How does a binder cover exposed aromatic rings without leaving the charged groups and backbone beside them short of partners? That is the problem posed by this site on the toxin CcdB from Pantoea, where the end of the chain lies beside a helix and a loop. The binder is a nanobody. All structures and binding outcomes here come from computational prediction, not experiment.

Target sequence: MQFDVYSHKNGKKYPYLVEVQSYLIDTPGRLMVAPLALPGEFVGSGELYPEVLVNGSKYRVVTTDIASVPVKALGDKVGDVSQYEAAIKNAIFRLFWGF

Starting nanobody: QVQLVESGGGLVQAGGSLRLSCAASGSISNVISMGWYRQAPGKQRELVAAINRRGIIYYADSVKGRFTLSRDNAKNTVYLQMNSLKPEDTAVYYCNVFDGRDYWGQGTQVTVSS

The predicted pose of the binder on its target:
């Protein structure tokens, strides 16, 4: 489901991935995701890189690293960031439309 | 450093109008966009309207047709004309300048009474 958080199998740089793709759009075998970064591991700030809480810990959505991943590269669901939908949509809009 | 000077805001009856102003100064050579965000109590800050370097203007769906953003390039100033105001427009309005980093005004309260 959109805004579900998954662990990344074999992910070395970012431990978690956020599903940013609408559930209405079916792309068999692949999923559009944004990585989550720990604040100390990522220098980006502001509205382009929204802060989210996952199980009480802060992360930044690395909007600039949105990418397609194989579904089999996703591990377990570890959380949900749907309460931050507006901030994440704004960040995506900023990246793709230059605001 | 970028300095932002906001003006406007206040208390107005539903159906009324207000005009917000934000002047940017300082190191503004690489500004990508200027505009307005708002935040109501207990809610996340949301983008209301912005104009980018190409002159393209975005409006949130909730304000489209009622709010008008304009820019005076000579003064590096943006204006938000807010018409047909509703109680749900009540929020603190923040001027925003983005150059890869976000710069924020102090915020101005807009209160729309029913």

Numbering runs sequentially along each chain, with no antibody scheme. Each round alters the incumbent, the best design so far, and is compared with it.

Round 1 makes F98M+D102Y in CDR3. The binder's F98 rests against target L48, R94 and F99, while its D102 forms a salt bridge with target R94 and a hydrogen bond to the backbone of target E47. Predicted affinity falls sharply, and no reliable pose emerges. A ring and a charge disappear together, so neither can be blamed alone.

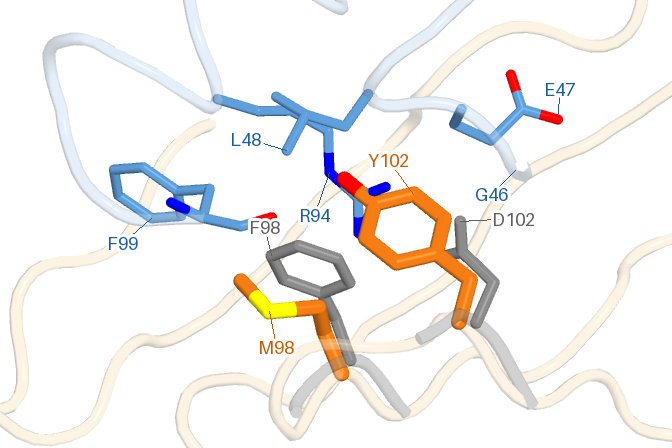
F98M+D102Y, laid onto the earlier pose near target E47, L48, R94 and F99, with old side chains gray, new ones orange and target residues blue. The close-ups each come from a single predicted structure, whose polar contacts are dashed; the text counts only contacts that most of the models share.

Round 2 tries F98Q alone, replacing the ring that meets target L48, R94 and F99. The variant is predicted to bind far more weakly. Its placement is uncertain, but a flexible, polar amide is probably a poor stand-in for a flat hydrophobic surface.

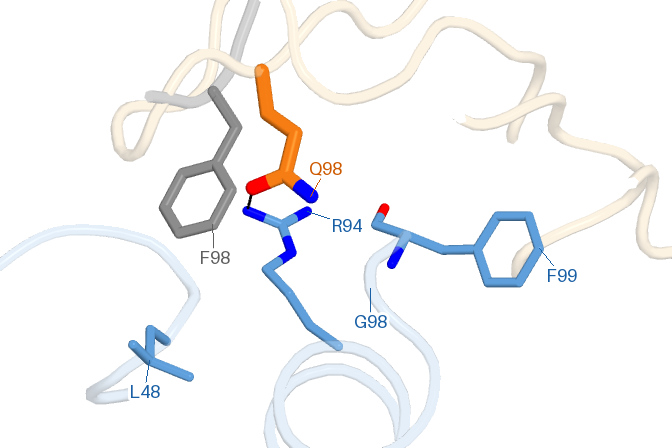
F98Q with target L48, R94, G98 and F99.

Round 3 combines I32Q+F98M, changing that same ring and a CDR1 isoleucine that grazes target G98. Predicted affinity is lower, with no dependable pose. Methionine is hydrophobic but not aromatic, which may matter, although I32Q could also contribute.

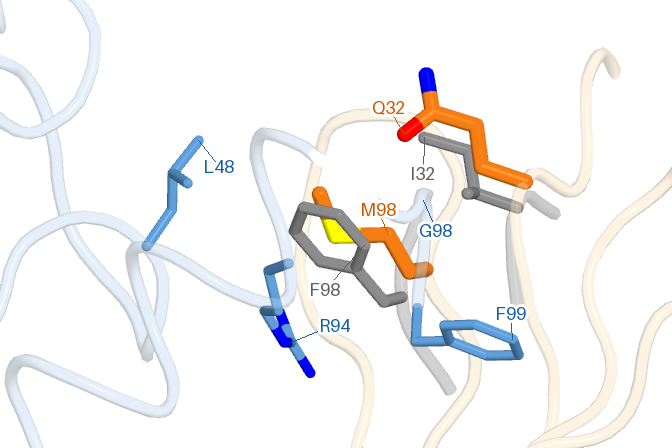
I32Q+F98M with target L48, R94, G98 and F99.

Round 4 turns to CDR2 with N52M. The binder's N52 hydrogen-bonds to the backbone of target W97 and G98 and lies against target F99. The change is computed to be strongly unfavorable. The complex cannot be placed confidently; methionine presumably fails to replace the amide's hydrogen bonds.

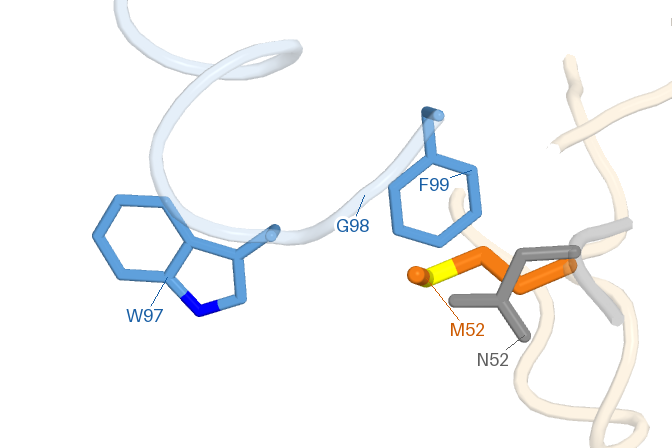
N52M, laid onto the earlier pose, with target W97, G98 and F99.

Round 5 tests I51K at a CDR2 position that only brushes target F99. Predicted affinity is essentially unchanged, and the incumbent stays. The lysine is just as peripheral, which may explain the tolerance. Elsewhere, binder I32 settles against target G98, while binder F98 loses target F99 and binder Q44 loses its hydrogen bond to the backbone of target Q83.

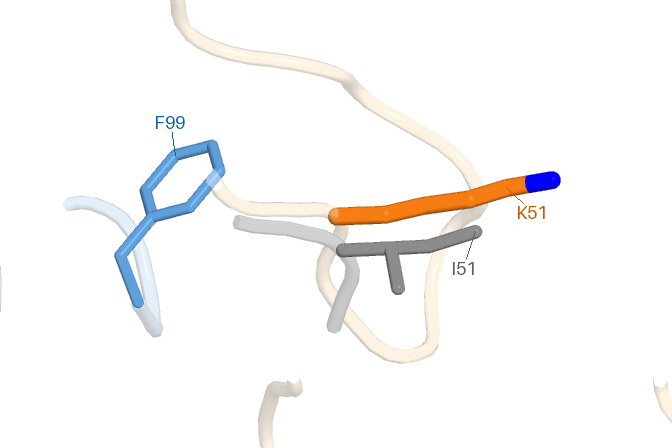
I51K with target F99.

Round 6 makes I32R, where the isoleucine lightly touches target G98. The variant is predicted to bind more weakly and has no trustworthy pose. So slight a contact does not explain the loss, though isoleucine may help shape CDR1.

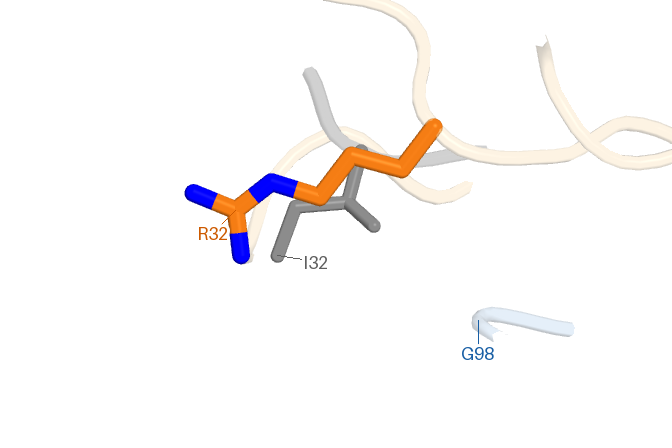
I32R with target G98.

Round 7 introduces N52H, replacing the amide that bonds to the backbone of target W97 and G98. Predicted affinity decreases steeply, and the pose is unresolved. Histidine can form hydrogen bonds, so the position probably also demands asparagine's size and geometry.

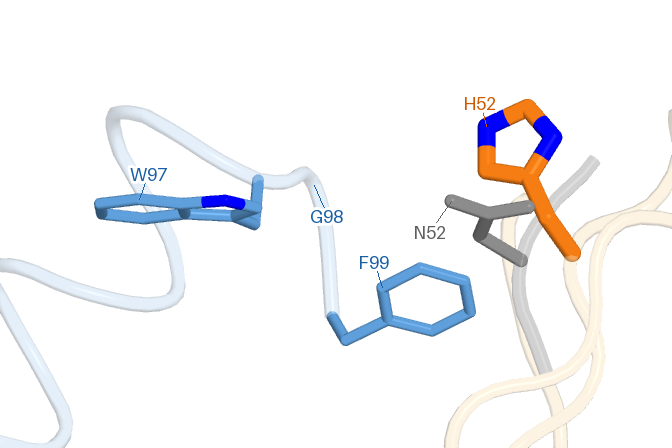
N52H with target W97, G98 and F99.

In round 8, D102F replaces the carboxylate that engages target R94 and the backbone of target E47. This is computed to be highly unfavorable. No convincing pose results, and phenylalanine could supply neither polar interaction, the likely cause.

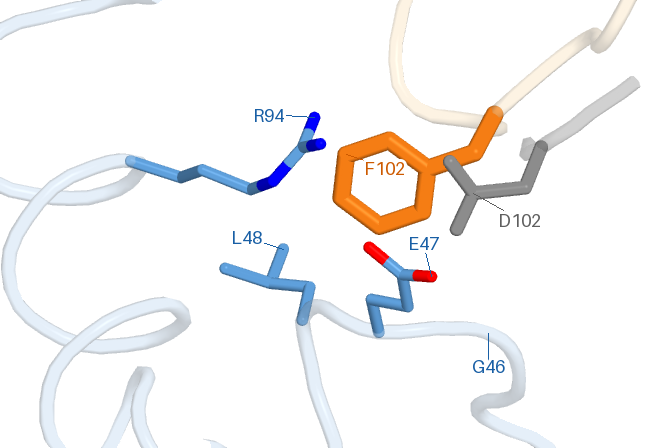
D102F with target G46, E47, L48 and R94.

Round 9 pairs I51M+F98L. The isoleucine skims target F99, and the phenylalanine contacts target L48, R94 and F99. Predicted affinity is much lower, without a reliable pose. Since binder position 51 tolerates lysine, suspicion falls on the lost ring, though the pair is not separated.

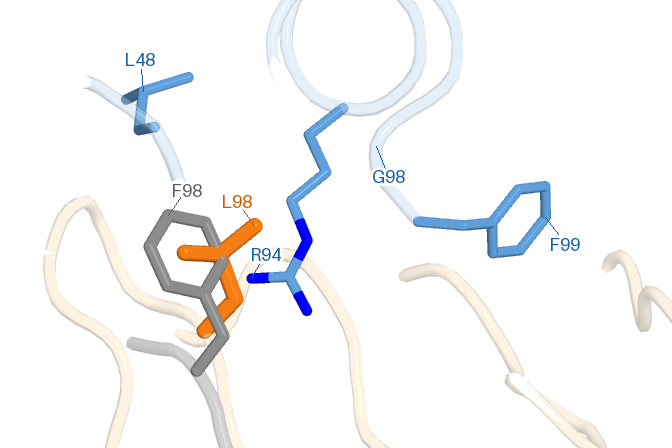
F98L with target L48, R94, G98 and F99.

Round 10 makes Y58Q in CDR2, where tyrosine lies against target F93 and F99. The variant is predicted to bind more tightly and becomes the incumbent. Glutamine keeps both contacts. Binder L47 shifts from target F93 to N90, binder I32 reaches target F99, and binder Q44 trades its hydrogen bond for contact with target Y84. A slimmer side chain may let the surfaces settle together differently.

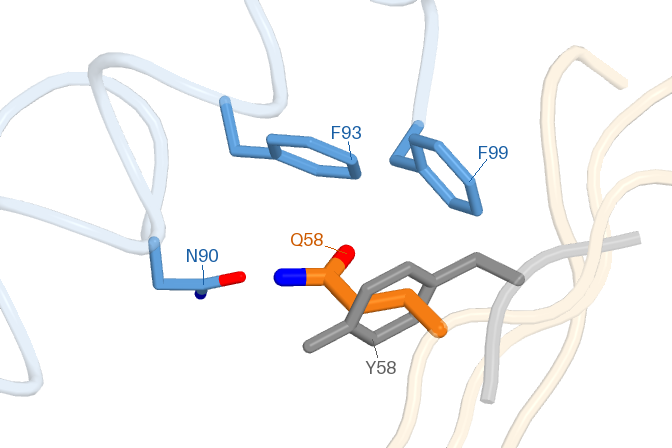
Y58Q with target N90, F93 and F99.

Round 11 tries A50V in CDR2, whose alanine now has only marginal contact with target F99. Predicted affinity decreases. Valine does press against that ring, so more contact is not necessarily better; its branched bulk may crowd the neighboring side chains.

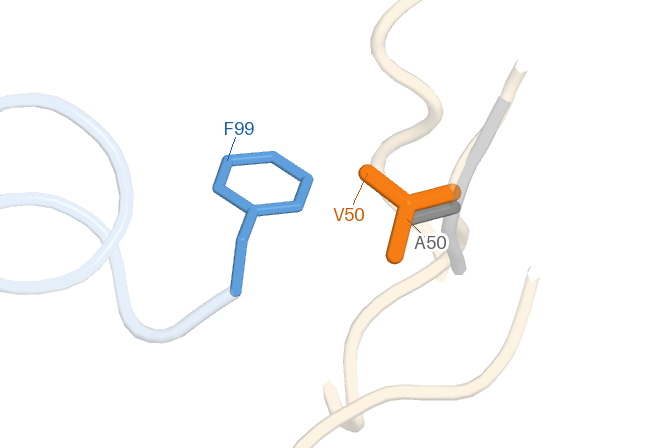
A50V with target F99.

Round 12 combines S33T+Q58V. The CDR1 serine touches target F99 and hydrogen-bonds to its backbone, while the glutamine meets target F93 and F99. The pair is predicted to bind much more weakly, and its pose is uncertain. Both substitutions add branching near the backbone, and either might obstruct the fit around target F99.

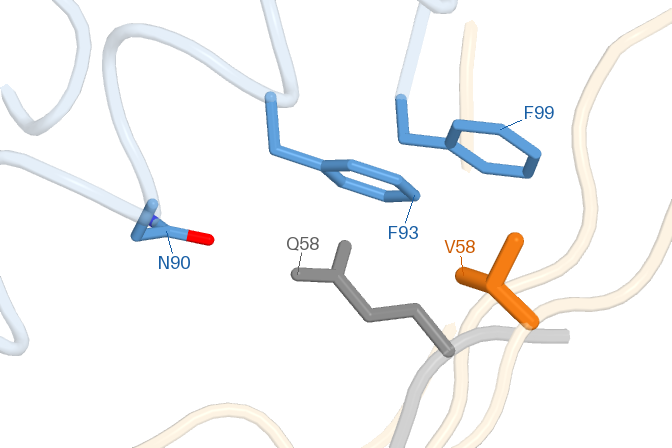
Q58V with target N90, F93 and F99.

Round 13 makes F98W+R101E in CDR3. In the incumbent, binder F98 contacts target R94 and F99, and binder R101 has no stable partner on the target. Predicted affinity increases, and both substitutions are carried forward. Tryptophan also reaches target L48, while the glutamate remains unengaged. Binder I32 loses target F99, and binder N52 loses its bond to target G98. The broader ring plausibly covers the patch better, but the charge reversal could also contribute.

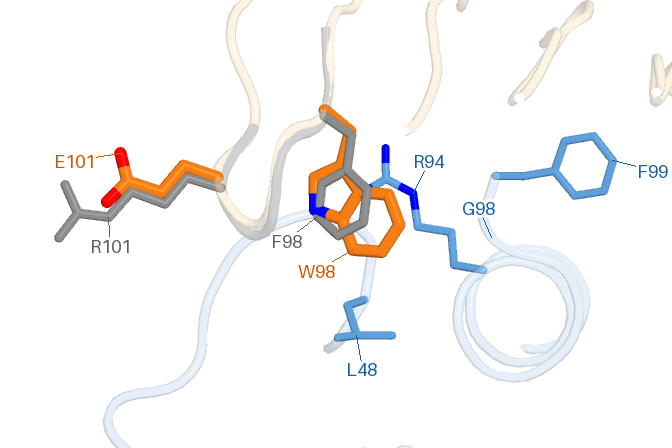
F98W+R101E with target L48, R94, G98 and F99.

Round 14 tests D102E, altering the acid that binds target R94 and the backbone of target E47. The change is computed to be about neutral and is not kept. Glutamate preserves both interactions and also touches target G46, suggesting that charge matters more here than exact length.

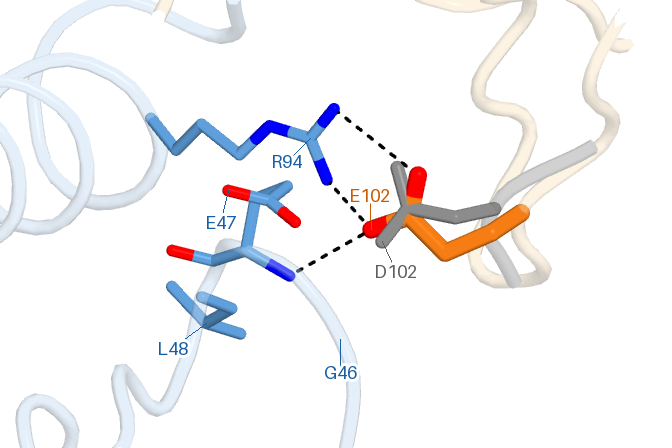
D102E with target G46, E47, L48 and R94.

Round 15 makes I56L in CDR2, where isoleucine sits against target F99. Predicted affinity is higher, making this the new incumbent. Leucine retains the contact, and binder W98 now also meets target G98. Moving the branch farther from the backbone may give a snugger fit to the ring.

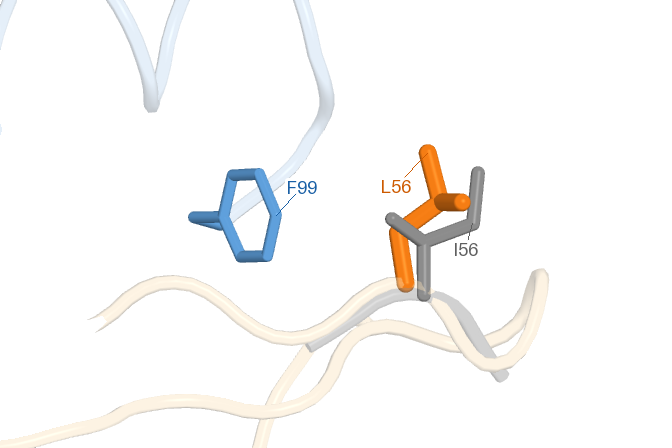
I56L with target F99.

Round 16 joins N52R+D102N. Binder N52 contacts target F99 and the backbone of W97, while binder D102 engages target R94 and the backbone of E47. The combination is computed to be very unfavorable and yields no credible pose. Enlarging the amide's position and neutralizing the acid both echo earlier losses, so either could be responsible.

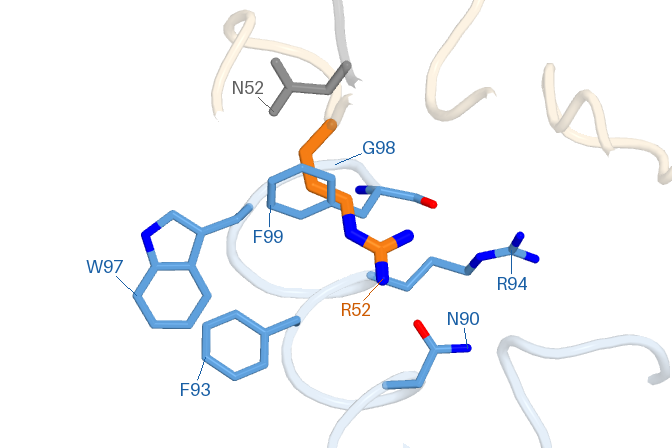
N52R, laid onto the earlier pose, with target R94, W97, G98 and F99.

Round 17 tries I51Y+L56F. The isoleucine grazes target F99, and the leucine rests against it. The variant is predicted to bind more weakly. Neither new ring makes more than glancing contact with target F99. Binder N52 regains its bond to target G98, but binder Q58 and N96 lose hydrogen bonds to target N90 and R94 respectively, and binder W98 loses target L48. The added bulk may displace the interface, though neither substitution is isolated.

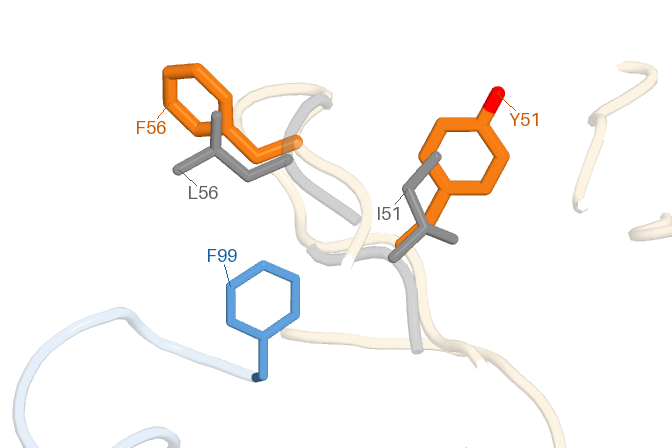
I51Y+L56F with target F99.

The best design overall comes from round 15 and carries I56L+Y58Q+F98W+R101E. It is predicted to bind far more tightly than the starting nanobody, with moderate confidence in the modelled interface.

Final nanobody: QVQLVESGGGLVQAGGSLRLSCAASGSISNVISMGWYRQAPGKQRELVAAINRRGLIQYADSVKGRFTLSRDNAKNTVYLQMNSLKPEDTAVYYCNVWDGEDYWGQGTQVTVSS

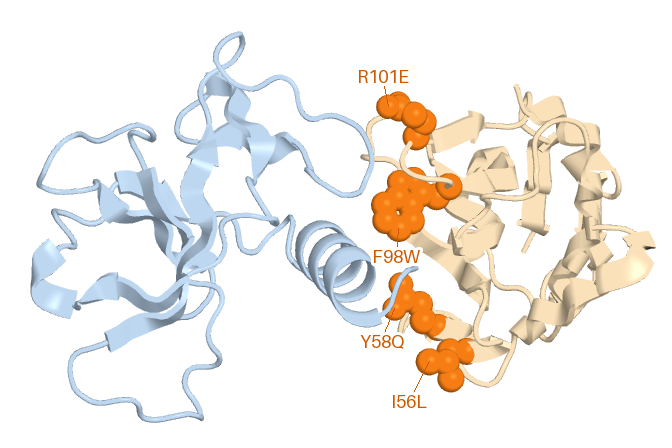
The final complex, with the target pale blue, the binder pale orange and side chains that differ from the start as orange spheres.

The predictions favor a binder that surrounds the target's terminal F99 and gives target R94 both polar partners and an aromatic neighbor. Binder position 98 suits an aromatic ring, tryptophan in the best design, spanning target L48, R94, G98 and F99. Position 102 suits either acid, bridging to target R94 and bonding to the backbone of E47. Around target F99, the favored binder residues are asparagine at 52 and serine at 33 for backbone hydrogen bonds, alanine at 50, leucine at 56 and glutamine at 58, which also bonds to target N90. Binder Y37 and N96 add hydrogen bonds to target R94, and binder R45 pairs with target E47, though these positions go untested.

The predictions argue against removing the binder's ring at 98 or its charge at 102, enlarging 50 or 52, and placing arginine at 32. Near target F99, a well-fitted side chain appears to be worth more than a large one.